Interviewer: The target is a bacterial DUF4160 domain-containing protein, or possibly one domain of it: MVLGFNHNVRYRDEIFHVQTEDSGIDHPHFITLLFKGGVILCSKKTSYADILKTENLHAVVEELMKEQHKEMMRRLKSGEFDDRAFPSGKTL

The starting design is a 76-residue minibinder: SREREFMREVRKIRRNVLRAARGIPEDEVDVAFLYYRQQLINLARRLGFPDELGEKYFRMIKAEALAILAAKRAAQ

In silico complex, binder last:
């Protein structure tokens, strides 16, 4: 089991939270969640069942988790979730 | 009072936990539980209560969420 990652992220004067956790070898996947305030905006699950026999599995899974975690932060900052995160009566 | 504020915020967190249990797959809810548990502990601390109070309300809310997940499994 790889230790997870979590960060509070400021975007457009709001605080978001990104959390990535490994489910362990018995359920070989890791999951990333994006929160605003306590509402889940997005999730991403990636299986690593295909690489269980890989040498240095722990290090490989850790790098994949870091990439997914960073990608979720990039998706947030690109504005992908703006409609749900910043609802208004006036849209661009 | 701080007790009323605590319960007001607990109800908000509970609403979000139960929404997650209804709306996302169970393995994703397990990850969300880690976040919501910490939210309840931090709430207790902010209002001057022991961490154990936040933990207590998390356990109660988690039990409700698990019942929702069990009902979803039975309906599938």
């Amino acid at each position: 089991m790889v230790l997870g990652f979590n960060h509070n992220v400021r975007y457009r004067d709001e605080i978001f939270h990104v959390q990535t956790e490994d489910s362990g070898i018995d359920h070989p996947h890791f999951i990333t969640l994006l929160f605003k305030g306590g509402v889940i905006l997005c999730s991403k699950k990636t299986s690593y069942a295909d690489i269980l026999k890989t040498e240095n599995l722990h290090a490989v899974v850790e790098e994949l988790m870091k990439e997914q975690h960073k990608e979720m932060m990039r998706r947030l900052k690109s504005g992908e979730f703006d409609d749900r995160a910043f609802p208004s009566g006036k849209t661009l | 009072s701080r007790e009323r504020e605590f319960m007001r915020e607990v109800r908000k967190i509970r609403r979000n936990v139960l929404r997650a249990a209804r709306g996302i797959p169970e393995d994703e809810v397990d990850v969300a539980f880690l976040y919501y548990r910490q939210q309840l502990i931090n709430l207790a601390r902010r209002l001057g209560f022991p961490d154990e109070l936040g933990e207590k309300y998390f356990r109660m809310i988690k039990a409700e969420a698990l019942a929702i997940l069990a009902a979803k499994r039975a309906a599938q």

How does it sit?

Designer: Its second helix lies across the target's strands. Binder V31 rests on target E21, I31 and L33, and binder L34 also meets E21. Binder A32, Y35 and Y36 gather around target F35, with Y35 reaching target H17 and Y36 hydrogen bonding to the backbone of target G38, a loop residue that binder N16 also touches. Binder D27 and E28 both contact target I31; D27 forms a salt bridge with target K45, and E28 a hydrogen bond with target S43. All structures and binding effects here are computed, not measured.

Interviewer: What does D27Q+A32Q do to the binder?

Designer: It ranks far worse than the start, with no reliable pose. Glutamine at 27 removes the charge facing target K45, while at 32 it may crowd target F35. Either could be responsible.

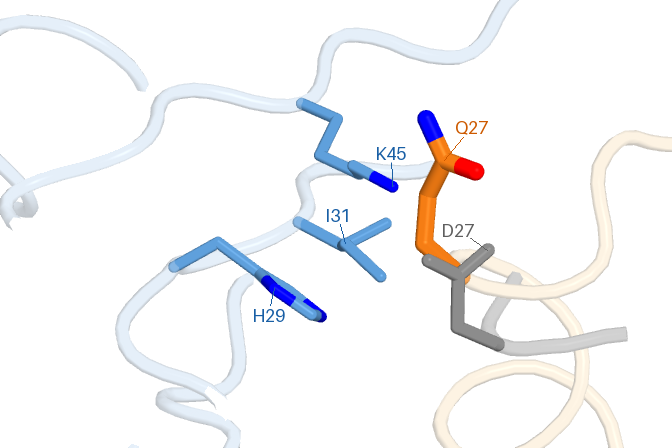
D27Q is overlaid on the earlier pose near target H29, I31 and K45, with the old side chain gray, the new one orange and target residues blue. These views use one predicted model apiece and draw its polar contacts as dashes; some don't hold up in repeat predictions, and the text doesn't count them.

Interviewer: And P25S+F33L?

Designer: A predicted gain, making this the running best. Neither binder position, 25 in a loop or 33 in helix 2, holds a steady target contact before or after. Binder D27 now touches target H29, so the effect may be indirect, and neither mutation can be credited alone.

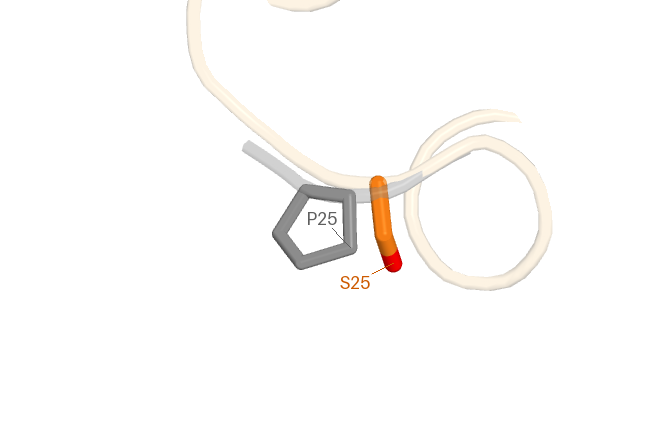
P25S is shown, with no target residue close enough to draw.

Interviewer: How about A32W+Y35H?

Designer: That brings a large predicted loss, and the binder cannot be placed with confidence. Tryptophan may be too bulky where alanine meets target F35, and histidine offers a smaller, more polar ring than tyrosine to target H17 and F35.

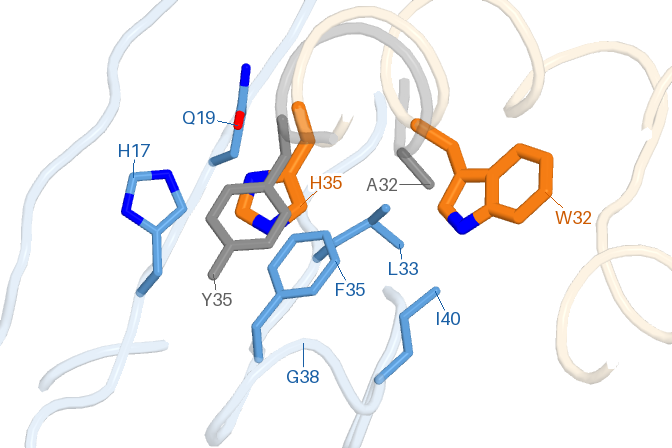
A32W+Y35H is overlaid on the earlier pose near target H17, L33, F35 and I40.

Interviewer: What comes of K72R?

Designer: The ranking is essentially unchanged, so lysine stays. This helix 3 position keeps its positive charge, and neither side chain steadily engages the target.

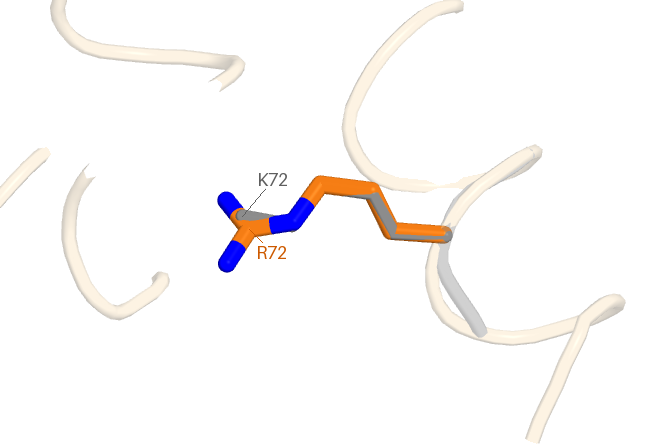
K72R is shown without target residues, as none lies nearby.

Interviewer: And Q39E+P50S?

Designer: This variant ranks better, and both mutations carry forward. Binder Q39 only grazes target G38, and glutamate there makes no lasting contact. Nor does loop position 50, as proline or serine. The contacts don't explain this gain.

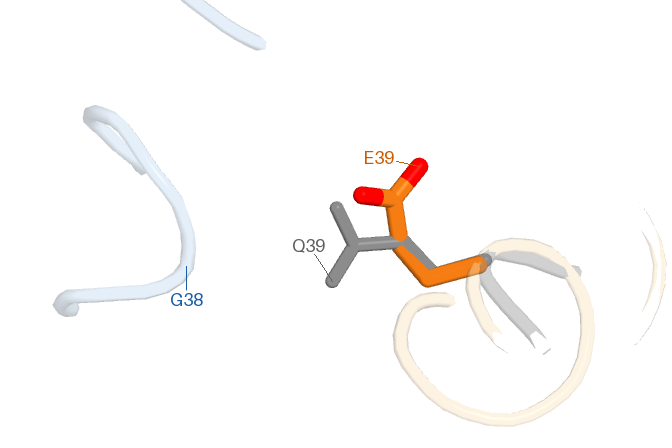
Q39E appears beside target G38.

Interviewer: What happens with A32V+Y36F?

Designer: It ranks far worse and has no dependable pose. In the running best, A32 just brushes target L33, F35 and I40, where branched valine may fit poorly. Phenylalanine keeps the ring at 36 but lacks the hydroxyl suited to bonding with the backbone of target G38. The two effects can't be separated.

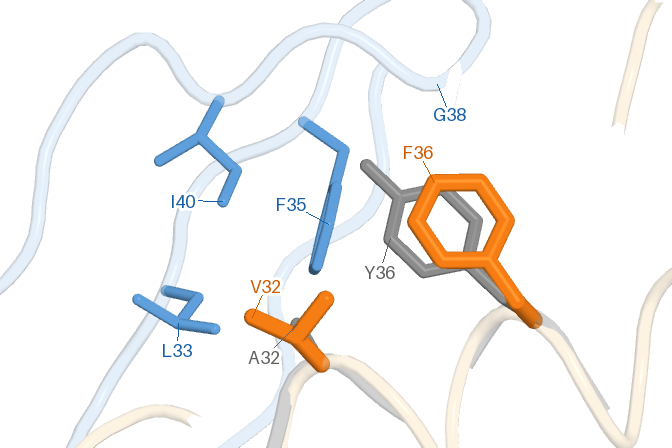
A32V+Y36F appears with target L33, F35, G38 and I40.

Interviewer: How does I24F fare?

Designer: It gives a predicted gain and joins the running best. Isoleucine in this binder loop hardly reaches target I40, whereas phenylalanine lies against both I40 and S43. Binder R19 also picks up target V39, and A32 settles against target F35. The larger ring probably covers hydrophobic surface that isoleucine leaves exposed.

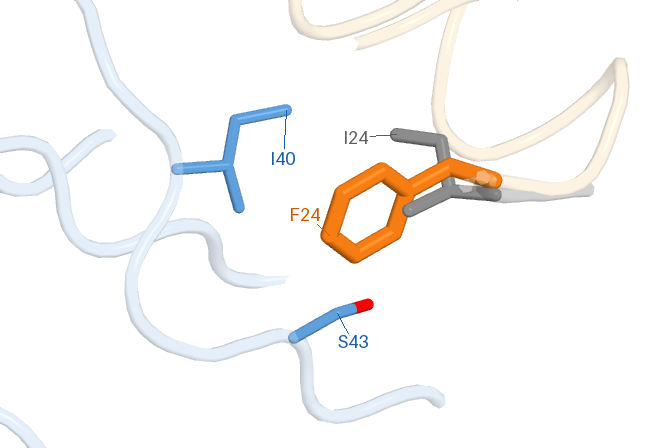
I24F is shown next to target I40 and S43.

Interviewer: What about D27V+A32V?

Designer: The predicted loss is large. Binder D27 has a hydrogen bond to target H29 and the salt bridge to K45; valine gives up both and merely skims target I31. V32 keeps target F35 and adds I40, but contacts shift around the target's loop, and binder F24 loses target S43. The missing polar pairings are a plausible cause, though A32V may contribute.

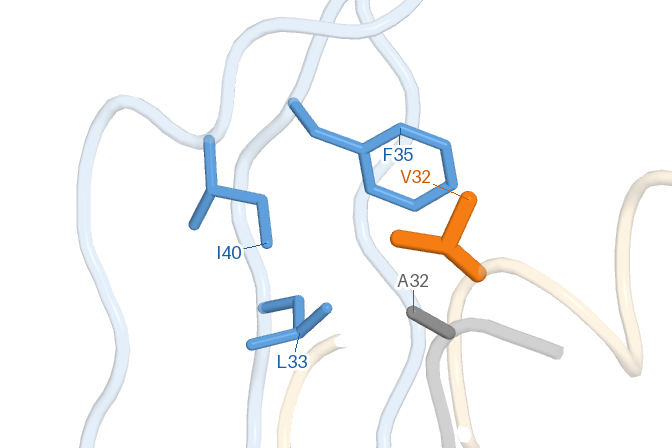
A32V is drawn with target L33, F35 and I40.

Interviewer: And N16E+D27Q?

Designer: This ranks far below the running best. E16 still touches target G38 but loses asparagine's hydrogen bond to the backbone of target G37, perhaps because glutamate's side chain cannot donate one. Q27 stays against target H29 without the hydrogen bond or the K45 salt bridge, and binder R19 leaves target V39. Touching alone seems a poor substitute for polar pairing.

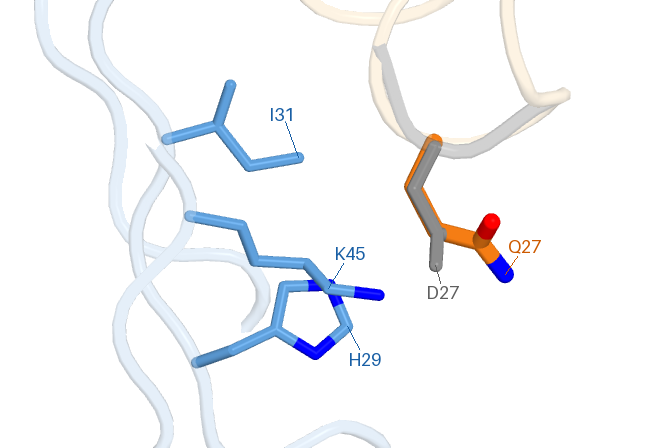
D27Q is drawn with target H29, I31 and K45.

Interviewer: What does Y36T do?

Designer: It causes a large predicted loss by itself. Tyrosine lies against target F35 and G38 and bonds to the G38 backbone, while threonine makes no steady contact. Binder R19 also loses target V39. Threonine has a hydroxyl too, but apparently lacks the reach and ring surface this site favors.

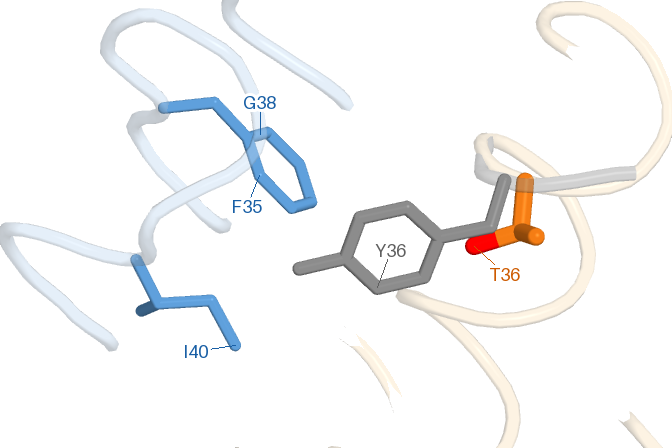
Y36T appears near target F35, G38 and I40.

Interviewer: And E28F+Y36R?

Designer: It ranks far worse, leaving the binder's placement uncertain. E28 contacts target I31 and hydrogen bonds to target S43, a bond phenylalanine's side chain cannot make. Arginine at 36 replaces the ring beside target F35 with a flexible, charged chain. Both could hurt.

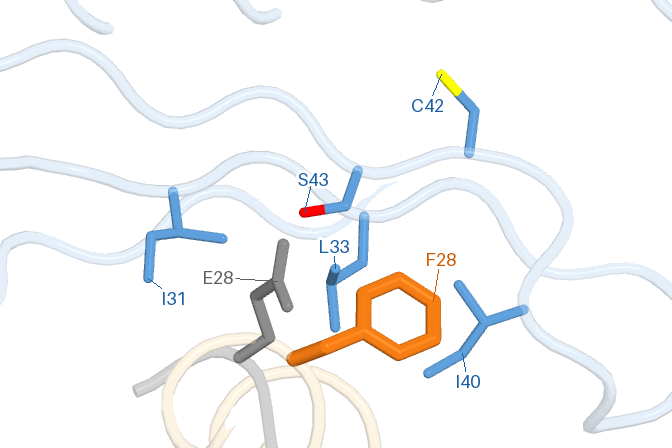
E28F is overlaid on the earlier pose near target I31, L33, I40 and S43.

Interviewer: How about V31T+L34Q?

Designer: A large predicted loss, although the contacts survive. T31 still meets target E21, I31 and L33 and adds a backbone hydrogen bond to target Q19, while Q34 still meets E21. Those contacts don't explain the result. One possibility is the cost of burying polar groups where hydrophobic ones sit in the running best.

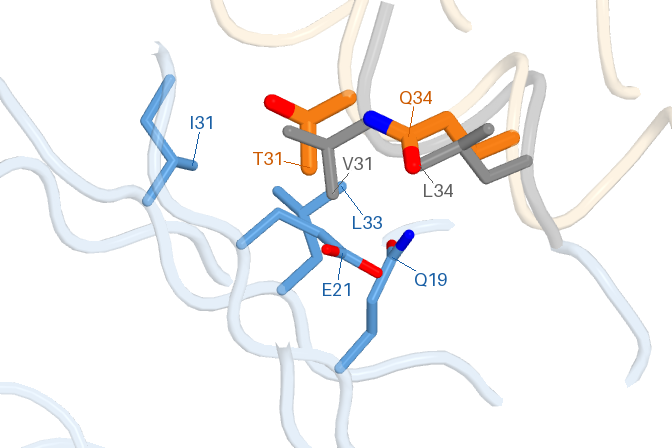
V31T+L34Q is shown with target Q19, E21, I31 and L33.

Interviewer: What about F24K?

Designer: That variant ranks far worse, and no trustworthy pose emerges. The ring against target I40 and S43 gives way to a flexible, positively charged chain. With phenylalanine also outranking isoleucine, the inference is that position 24 favors a broad hydrophobic surface.

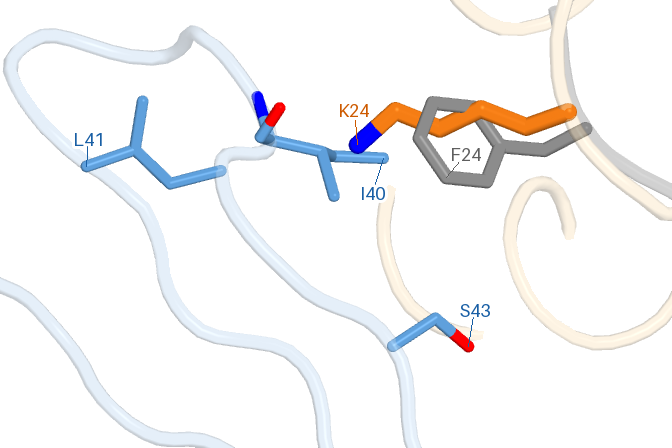
F24K is overlaid on the earlier pose beside target I40, L41 and S43.

Interviewer: And V31I+A32R?

Designer: The result is a large predicted loss, with no settled pose. Isoleucine adds bulk where V31 meets target E21, I31 and L33, and arginine brings length and charge beside target F35. Crowding is plausible, but this pair can't show whether isoleucine alone is tolerated.

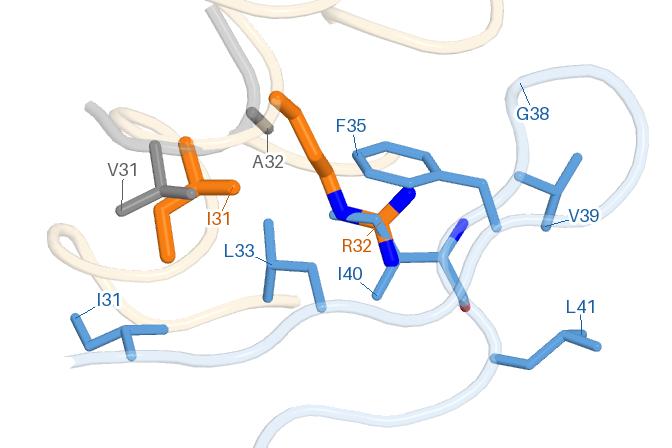
V31I+A32R is overlaid on the earlier pose near target I31, L33, F35 and I40.

Interviewer: Where does V31A+Y35A rank?

Designer: Far worse than the running best. A31 keeps target I31 but loses E21 and L33, and A35 keeps target F35 but loses H17. Both gain backbone hydrogen bonds to target Q19, yet binder F24, D27 and E28 each lose an interaction. The new bonds apparently can't make up for the thinner packing.

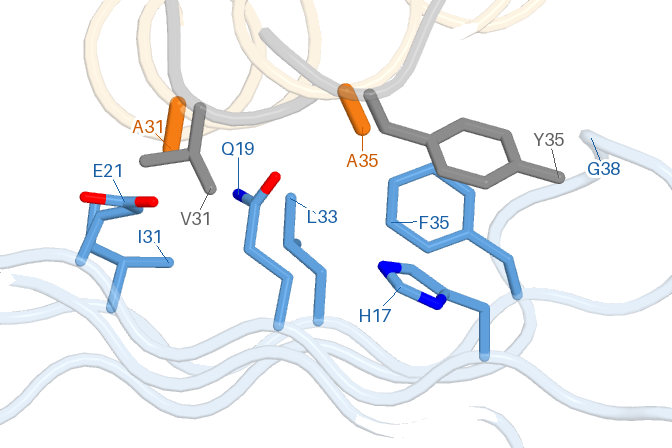
V31A+Y35A appears with target H17, Q19, E21, I31, L33 and F35.

Interviewer: What of L34F+Y36I?

Designer: It suffers a large predicted loss and lacks a convincing pose. Phenylalanine puts a larger group where leucine meets target E21. Isoleucine removes the ring and hydroxyl that serve target F35 and G38. Given Y36T, losing tyrosine may be enough, so the effect of L34F remains unknown.

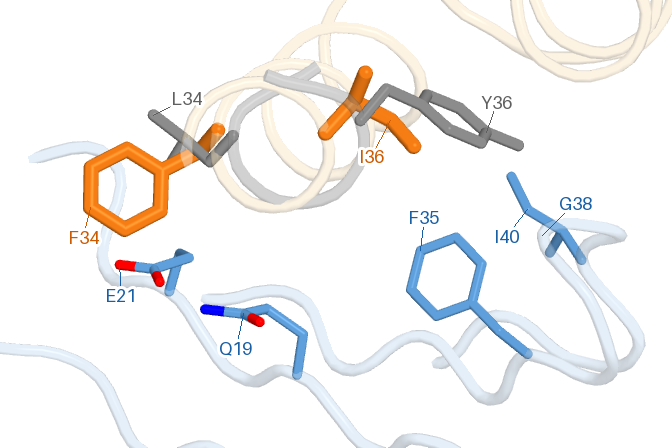
L34F+Y36I is drawn near target Q19, E21, F35 and G38.

Interviewer: And V31N+A32Q?

Designer: It ranks far worse, with the pose unresolved. Both mutations bring polar amides to positions facing the hydrophobic patch of target I31, L33 and F35, where they may lack hydrogen bond partners. Glutamine also needs much more room than alanine.

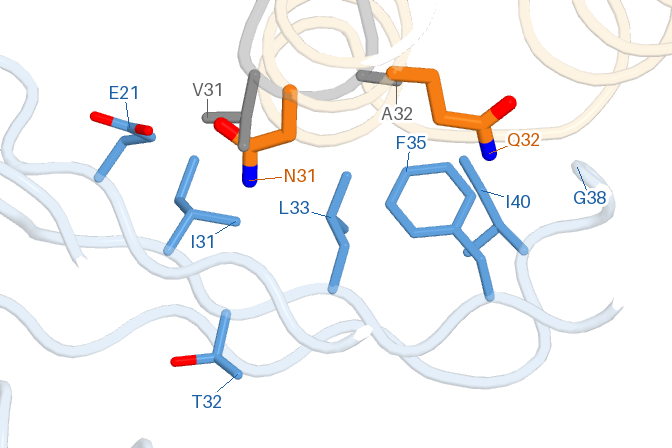
V31N+A32Q is overlaid on the earlier pose near target E21, I31, L33 and F35.

Interviewer: Which design is best overall?

Designer: The one carrying I24F+P25S+F33L+Q39E+P50S. It ranks far better than the start, and its interface is predicted with confidence. Its sequence is: SREREFMREVRKIRRNVLRAARGFSEDEVDVALLYYRQELINLARRLGFSDELGEKYFRMIKAEALAILAAKRAAQ

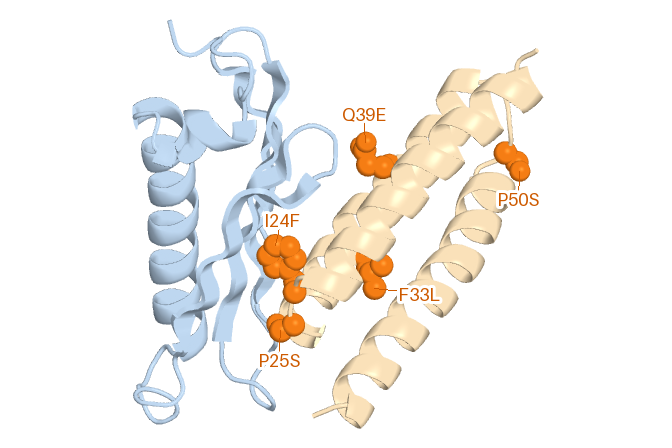
The final complex shows the target in pale blue and the binder in pale orange, with side chains that differ from the start as orange spheres.

Interviewer: So what does this target want from a binder?

Designer: The predictions favor a helix with a closely fitted hydrophobic center: binder V31 on target I31 and L33, L34 beside target E21, and a small A32 with Y35 and Y36 around target F35. They also favor an aromatic ring at binder position 24, over target I40. Around these sit polar pairs: binder N16 with the backbone of target G37, Y36 with that of target G38, D27 with target H29 and K45, and E28 with target S43.

The evidence is cleanest for F24 and Y36, which single mutations isolate; the rest comes from paired changes. On that basis, the predictions favor keeping those rings and polar partners, and avoiding extra bulk at 32, polar or smaller side chains at 31, and lysine at 24.